Interviewer: The starting design is a nanobody against CbiX, a cobalamin biosynthesis protein from Hydrogenophilus.

The target sequence: MTATNHTAPHPEPTPRRALVLFAHGARNPEWAEPLRYAQSVLSERLPDHTVTVAFLEFLSPTLTEAVMELAPTHSEIVIVPWFVAEGGHLQRDLPQLVNNLATRYPAVQFSCFPPIGTLEPVIRAIADAVVATLSAS

The starting binder: QVQLVESGGGLVQAGGTLKLSCAASGSISSANFFAWYRQAPGKQRELVASISNDDHTNYADSVKGRFTISKDNAENTLYLRMNSLKPEDTAVYYCKAVKFAGGSVSKYWGQGTQVTVSS

A model of the two together, with the target as the first chain:
């Protein structure tokens, strides 16, 4: 009998893409608990991505620190701004920070979502959640 | 209702190992998010590690590679295994469970257990 496994498992590739959930942060670390839960949900749904979180202020890591950890092992980093809308931080600081990171890590392809609160499916999900919460009372 | 009780703290030499336990009354699976926090005297409480109901884990940079969070749903217990302990790990350690539900967020804290790491 010479049968090796005819459906041999494909080797699992090292993730080439990282997804960074980028949020403002707060001094109280409990602030980030919904974001860390979202990170866990996304990690399960996107097994071909490394999913991490990063913060503008108060909590670690910062976006720069997160990218420093990811860049040696990832060829693509996608930034997801975890904000309801475009505000001063996103208008002024984020594009400049991403451009600076792209200059510092030229082997990495960077891209950046619009703020997640501006995505149509998110707007609908928020509205649905509000309706459901009112009905549960 | 979930009630949480920590145990396993104590005094240990630098480089040593401790395993913290957090026993839950009621089903630990009713929560979606579990965490260990710590607070040193005069410091703000900080996240040490978290684990979701799907076993996805996260760690503070200061403990990565040294600490391991896990849970055992059959025993209704959350764990933190702490290796290569350092004096800066000295703190009161608290377990927390969070249930994100369709109209509410429920948060449950343990009472804390002291960990002291001597040089």
């Amino acid at each position: 009998m010479t049968a090796t496994n005819h459906t041999a498992p494909h080797p699992e590739p090292t993730p080439r893409r990282a997804l960074v959930l980028f949020a403002h942060g707060a001094r109280n670390p409990e602030w980030a608990e919904p974001l860390r839960y979202a990170q866990s949900v996304l990690s399960e749904r996107l097994p071909d991505h490394t999913v991490t979180v990063a913060f503008l202020e108060f909590l670690s890591p910062t976006l720069t620190e997160a990218v420093m950890e990811l860049a040696p092992t990832h060829s693509e980093i996608v930034i997801v701004p975890w904000f309801v809308a475009e505000g001063g931080h996103l208008q002024r600081d984020l594009p400049q920070l991403v451009n600076n990171l792209a200059t510092r890590y030229p082997a990495v392809q960077f891209s950046c979502f619009p703020p997640i609160g501006t995505l149509e499916p998110v707007i609908r999900a928020i509205a649905d959640a509000v309706v459901a919460t009112l009905s549960a009372s | 209702q979930v009630q949480l009780v920590e145990s396993g703290g104590g005094l240990v030499q630098a480089g040593g190992t401790l395993k913290l336990s957090c026993a839950a009354s009621g089903s630990i699976s009713s929560a979606n998010f579990f965490a260990w926090y710590r607070q040193a005297p005069g410091k703000q409480r900080e996240l040490v590690a978290s684990i979701s109901n799907d076993d996805h884990t996260n760690y503070a940079d200061s403990v990565k590679g040294r600490f391991t969070i896990s849970k055992d749903n059959a025993e209704n217990t959350l764990y933190l295994r702490m290796n290569s302990l350092k004096p800066e790990d000295t703190a009161v350690y608290y377990c927390k469970a969070v249930k994100f539900a369709g109209g509410s967020v429920s948060k449950y804290w343990g009472q804390g257990t002291q960990v002291t790491v001597s040089s």

How does it sit?

Designer: Every structure and effect described here is computed, not measured. Numbering runs sequentially along each chain, without an antibody scheme.

The binder lies against a helical face. Its CDR3 Lys96 forms salt bridges with target Glu30 and Glu33, while its Asn32, Phe33 and Phe100 gather around target Tyr37. From the framework, the binder's own Tyr37 hydrogen-bonds to target Glu33, Leu47 meets target Arg36, and Trp109 meets target Glu30. CDR2 reaches target Glu44.

Interviewer: Binder Lys96 pairs with target Glu30 and Glu33. Does K96N undermine what the starting design does well?

Designer: Yes, it is predicted to undermine it badly. No reliable pose emerges, probably because short, neutral asparagine cannot replace those salt bridges. The start remains the incumbent, the best design so far and the base for the next variant.

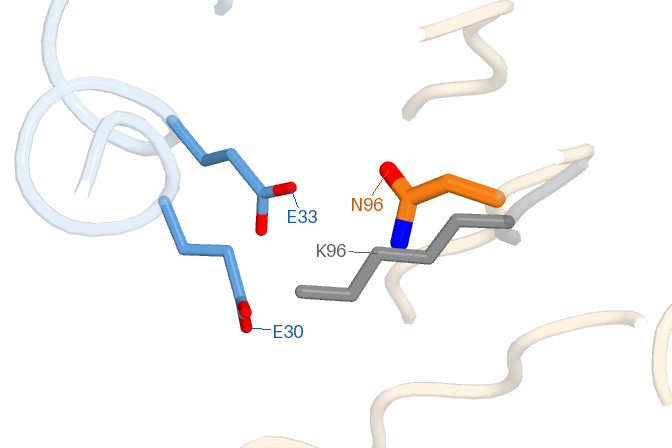
K96N beside target Glu30 and Glu33, with the old side chain gray, the new one orange and target residues blue. Each close-up shows one of several predicted models, with close polar atoms joined by dashes; the text counts only contacts that most of the models share.

Interviewer: Binder Phe33 rests against target Glu33, Arg36 and Tyr37, while Ser52 and Gly103 graze target Ser40 and Thr133, respectively. True or false: F33Q/S52V/G103R would outperform the incumbent.

Designer: False, it is expected to underperform by far. Gln33 and Arg103 hydrogen-bond to the target backbone at Glu33 and Ala132, and Val52 meets target Ser40. But the pose shifts, costing framework contacts with target Pro29 and Arg36. Losing the aromatic ring may contribute.

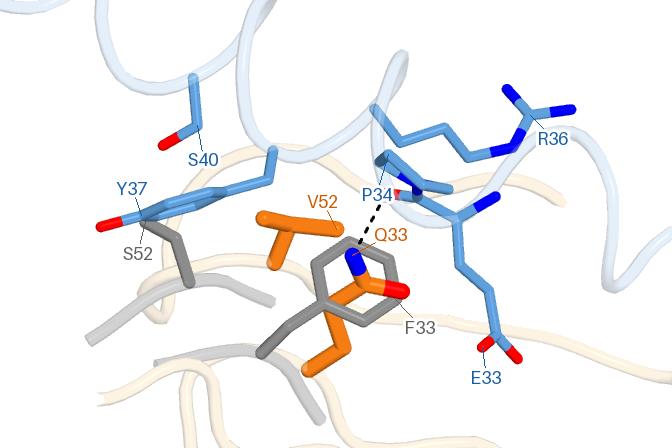
F33Q/S52V with target Glu33, Arg36, Tyr37 and Ser40.

Interviewer: In CDR1, Asn32 leans on target Tyr37. Does N32S weaken or strengthen binding?

Designer: It weakens predicted binding. Serine still touches that ring, so the contacts don't explain the drop.

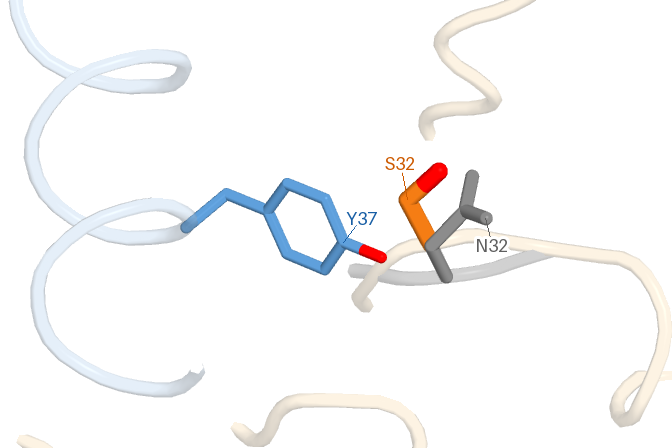
N32S beside target Tyr37.

Interviewer: Binder Phe33 covers target Glu33, Arg36 and Tyr37, Asn53 skims that tyrosine, and Lys107 has no consistent partner. What happens to affinity with F33Y/N53L/K107R?

Designer: Predicted affinity falls. Tyr33 keeps the same neighbours, Leu53 makes no lasting contact, and Arg107 gains a salt bridge to target Glu33. The cause is unclear, but an added salt bridge evidently doesn't guarantee improvement.

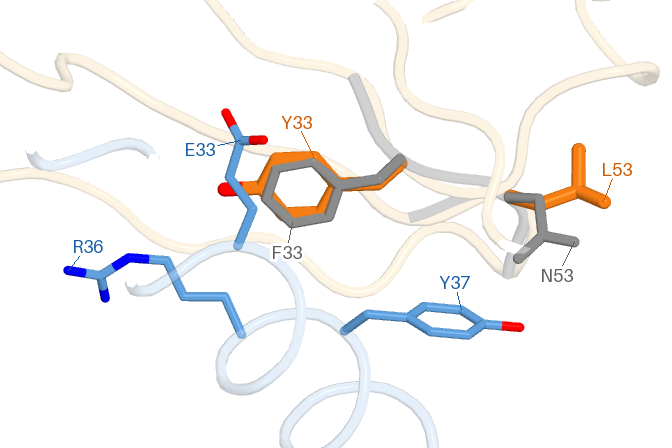
F33Y/N53L with target Glu33, Arg36 and Tyr37.

Interviewer: In CDR2, His56 contacts target Ser40, Ser43 and Glu44, and Asn58 brushes target Arg36. CDR3 Phe100 covers target Glu33, Pro34 and Tyr37. Which way does affinity move with H56D/N58D/F100Y?

Designer: Sharply downward in the prediction, with no dependable pose. Aspartate near target Glu44 could be repelled, though the mutations can't be judged separately.

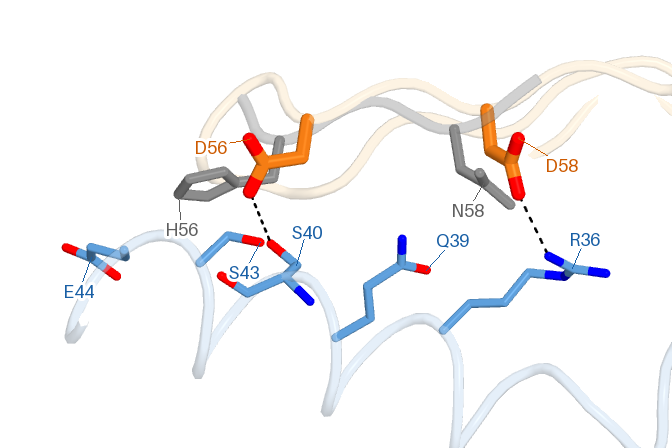
H56D/N58D with target Arg36, Ser40, Ser43 and Glu44.

Interviewer: Binder Asp54 sits against the similarly charged target Glu44, Lys96 bridges target Glu30 and Glu33, and Phe100 lies over target Pro34 and Tyr37. Does D54E/K96P/F100N undermine the incumbent?

Designer: Yes, severely, according to the prediction, which cannot place the binder with confidence. The variant keeps an acid at 54 while removing a positive charge and an aromatic ring. Proline might also distort the backbone.

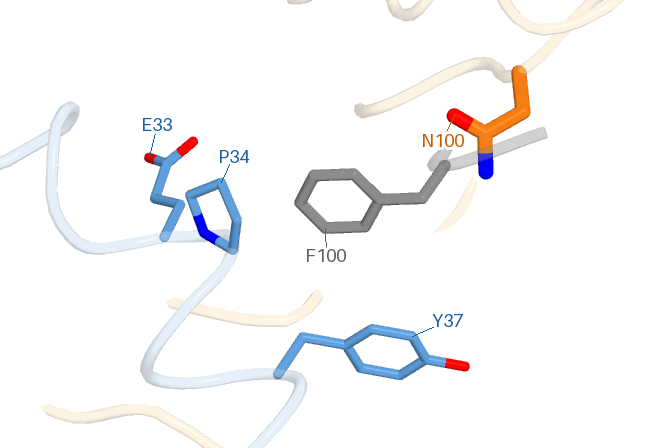
F100N laid onto the earlier design's pose, with target Glu33, Pro34 and Tyr37.

Interviewer: Binder Asn32 contacts target Tyr37, while Ser50 and Gly103 only just reach target Arg36 and Thr133. True or false: N32I/S50T/G103D would bind better than the incumbent.

Designer: False, it is predicted to bind far worse. With no trustworthy pose, contacts offer no explanation, although N32S already suggests that position 32 is sensitive.

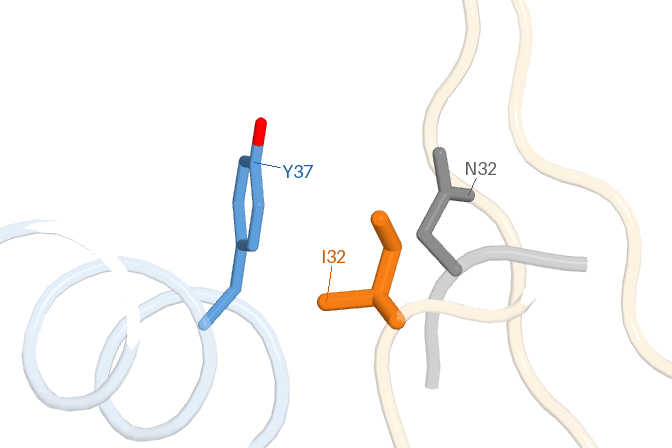
N32I beside target Tyr37.

Interviewer: Again binder Asn32 meets target Tyr37, Gly103 skims target Thr133, and Lys107 lacks a regular partner. Does N32W/G103N/K107N weaken or strengthen binding?

Designer: It greatly weakens modelled binding, and the placement becomes uncertain. Tryptophan may be too bulky there, but the other mutations could matter too.

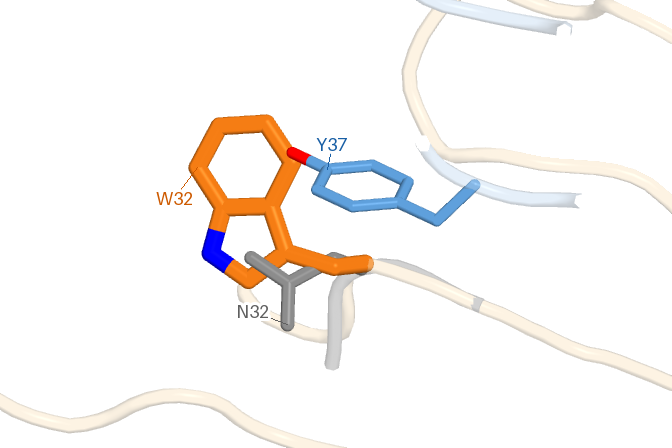
N32W laid onto the earlier design's pose, beside target Tyr37.

Interviewer: Binder Phe33 and Phe100 both press on target Glu33 and Tyr37, and Ser50 grazes target Arg36. What happens to affinity with F33I/S50Y/F100R?

Designer: Computed affinity falls steeply, and no convincing arrangement appears. Removing both phenylalanines while enlarging position 50 plausibly spoils the fit against the helix.

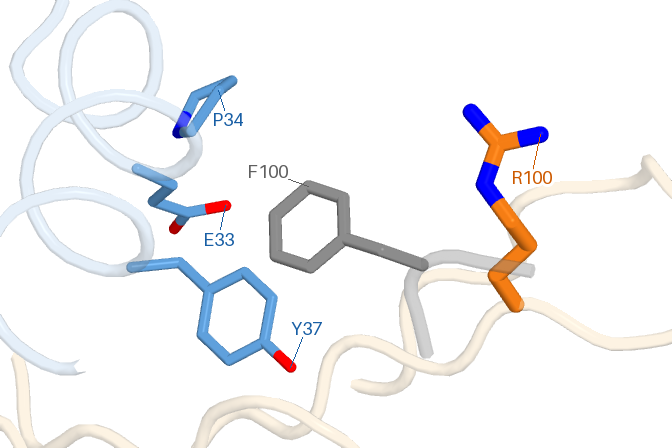
F100R laid onto the earlier design's pose, with target Glu33, Pro34 and Tyr37.

Interviewer: Binder Ser52 and Gly103 lightly touch target Ser40 and Thr133, and Asp54 adjoins target Glu44. Which direction does affinity take with S52Y/D54E/G103K?

Designer: A long way downward, by prediction, without a settled pose. Tyrosine might crowd position 52, and glutamate preserves the like-charge pairing. The starting design is still the incumbent.

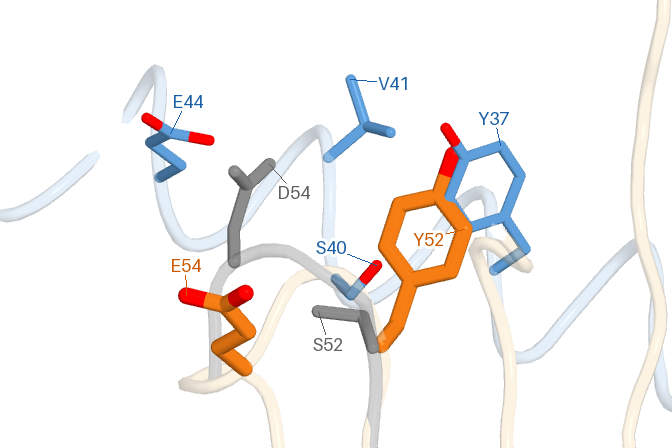
S52Y/D54E laid onto the earlier design's pose, with target Tyr37, Ser40, Val41 and Glu44.

Interviewer: In CDR3, Gly102 makes a backbone hydrogen bond to target Thr133. Does G102L undermine what the incumbent does well?

Designer: No, it is predicted to build on it. Leu102 trades that bond for packing against target Ala132 and Thr133. A nonpolar side chain probably buries helical surface that glycine cannot cover. This variant becomes the incumbent.

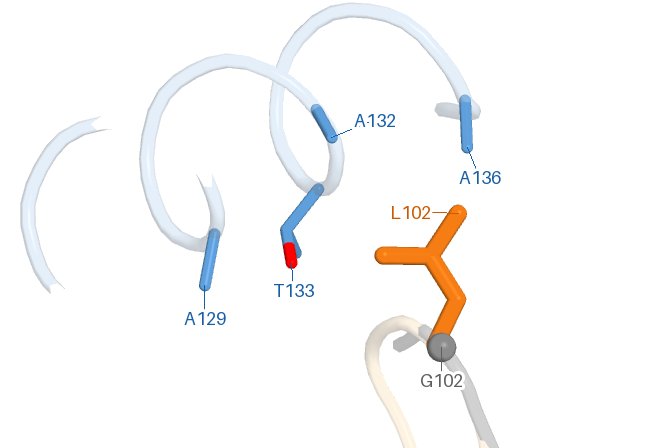
G102L with target Ala129, Ala132, Thr133 and Ala136.

Interviewer: In that incumbent, Ser52, Asp54 and Val98 make only glancing contact with target Ser40, Glu44 and Glu33, respectively. True or false: S52T/D54Y/V98L would outperform it.

Designer: True, it is expected to bind better. Thr52 hydrogen-bonds to target Ser40 and touches target Tyr37, Tyr54 spreads over target Ser40, Val41 and Glu44, and Leu98 rests on target Glu33. Binder Asn58 gains a hydrogen bond to target Arg36, though Phe33 loses target Tyr37.

Fuller packing and one less acid near a glutamate probably help, but no single mutation can take the credit. All three carry forward.

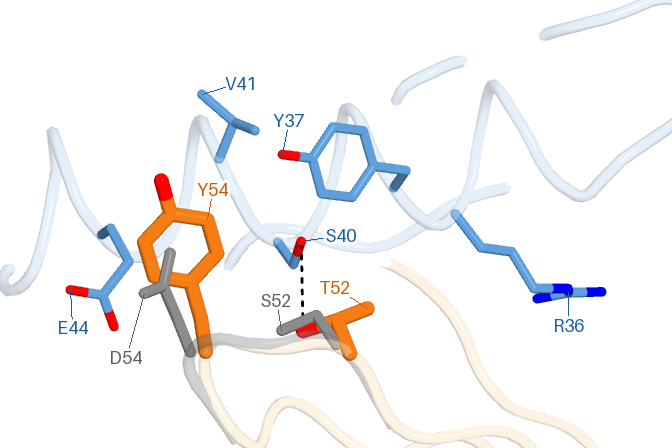
S52T/D54Y with target Tyr37, Ser40, Val41 and Glu44.

Interviewer: CDR1 Ala31 has no stable target contact, Lys96 pairs with target Glu30 and Glu33, and Phe100 covers target Glu33, Pro34 and Tyr37. Does A31F/K96R/F100M weaken or strengthen binding?

Designer: It strengthens predicted binding, and all three join the incumbent. Arg96 keeps both salt bridges, Met100 retains only target Tyr37, and Phe31 finds no lasting partner. Binder Asn32 and Asn58 lose hydrogen bonds to target Tyr37 and Arg36. These contacts don't account for the gain, although arginine's broad charged group may span the glutamates better.

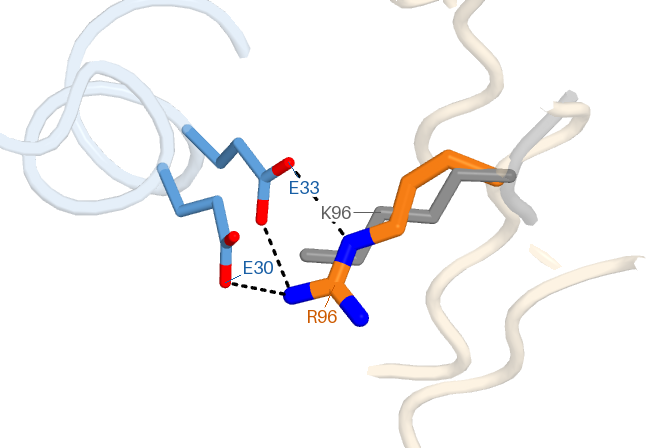
K96R with target Glu30 and Glu33.

Interviewer: Binder Tyr54 now lies across target Tyr37, Ser40, Val41 and Glu44, Arg96 bridges target Glu30 and Glu33, and Gly103 brushes target Thr133. What happens to affinity with Y54N/R96G/G103D?

Designer: Predicted affinity falls heavily, so the incumbent stays. Asn54 hydrogen-bonds to target Ser40 and Glu44, Asp103 meets target Thr133 and Ala136, and binder Lys107 picks up a salt bridge to target Glu30. However, Gly96 holds nothing, Thr52 loses its hydrogen bond, and Leu98 leaves target Glu33. The new contacts apparently cannot replace the arginine's charge pairing and the lost packing.

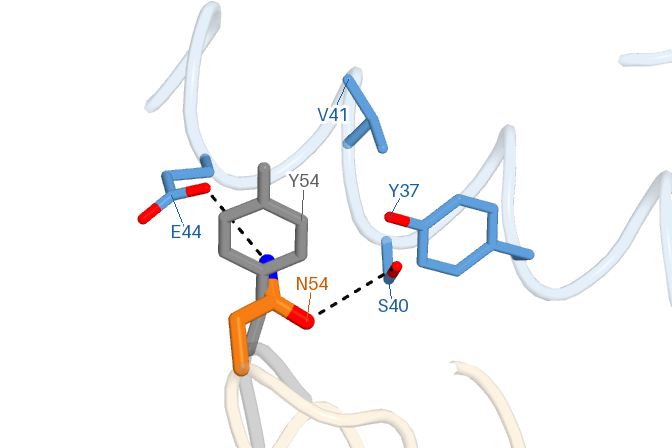
Y54N with target Tyr37, Ser40, Val41 and Glu44.

Interviewer: Binder Asn58 rests against target Arg36. Which way does affinity move with N58F?

Designer: Nowhere much; predicted affinity stays about the same. Phenylalanine touches the same arginine, so the larger ring seems to add little. The incumbent keeps Asn58.

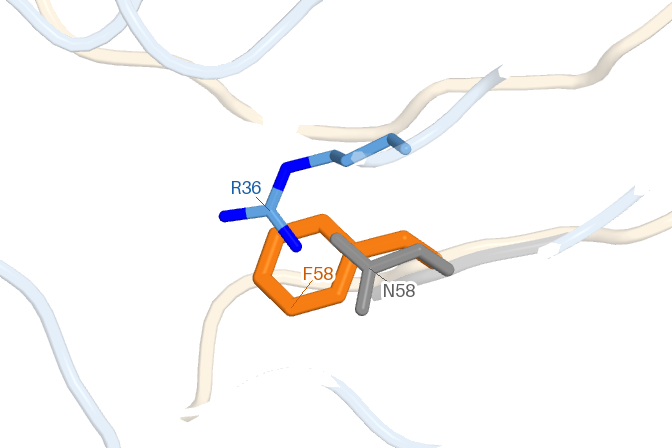
N58F beside target Arg36.

Interviewer: Which design comes out best overall?

Designer: The one carrying A31F/S52T/D54Y/K96R/V98L/F100M/G102L. It is predicted to bind far better than the start, with a confidently modelled interface.

Its sequence: QVQLVESGGGLVQAGGTLKLSCAASGSISSFNFFAWYRQAPGKQRELVASITNYDHTNYADSVKGRFTISKDNAENTLYLRMNSLKPEDTAVYYCRALKMALGSVSKYWGQGTQVTVSS

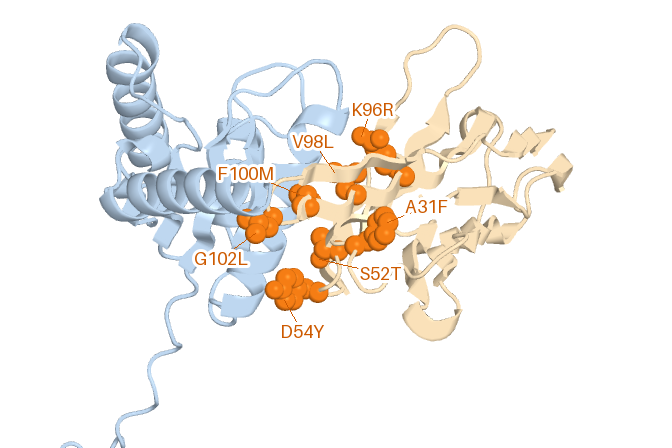
The whole final complex, with the target pale blue, the binder pale orange and side chains that differ from the start as orange spheres.

Interviewer: What does this target want from a binder?

Designer: The predictions favor a long, positive side chain at binder position 96, facing target Glu30 and Glu33. They also favor leucine at 102 against target Ala132, the only gain traced to a single mutation. As a group, Thr52, Tyr54 and Leu98 fill out the contact from target Glu33 to Glu44, while framework Tyr37, Leu47 and Trp109 provide support.

Keeping binder Asn32 is favored, and probably Phe33, though that is only ever replaced alongside other residues. Position 100 accommodates phenylalanine or, with its accompanying mutations, methionine against target Tyr37. Position 58 accepts asparagine or phenylalanine.

The clearest thing to avoid is losing the charge at 96. Variants that put more polar residues at 100, add acids at 56 and 58, or replace Gly103 also fare poorly, but always in combinations, so those warnings are less certain.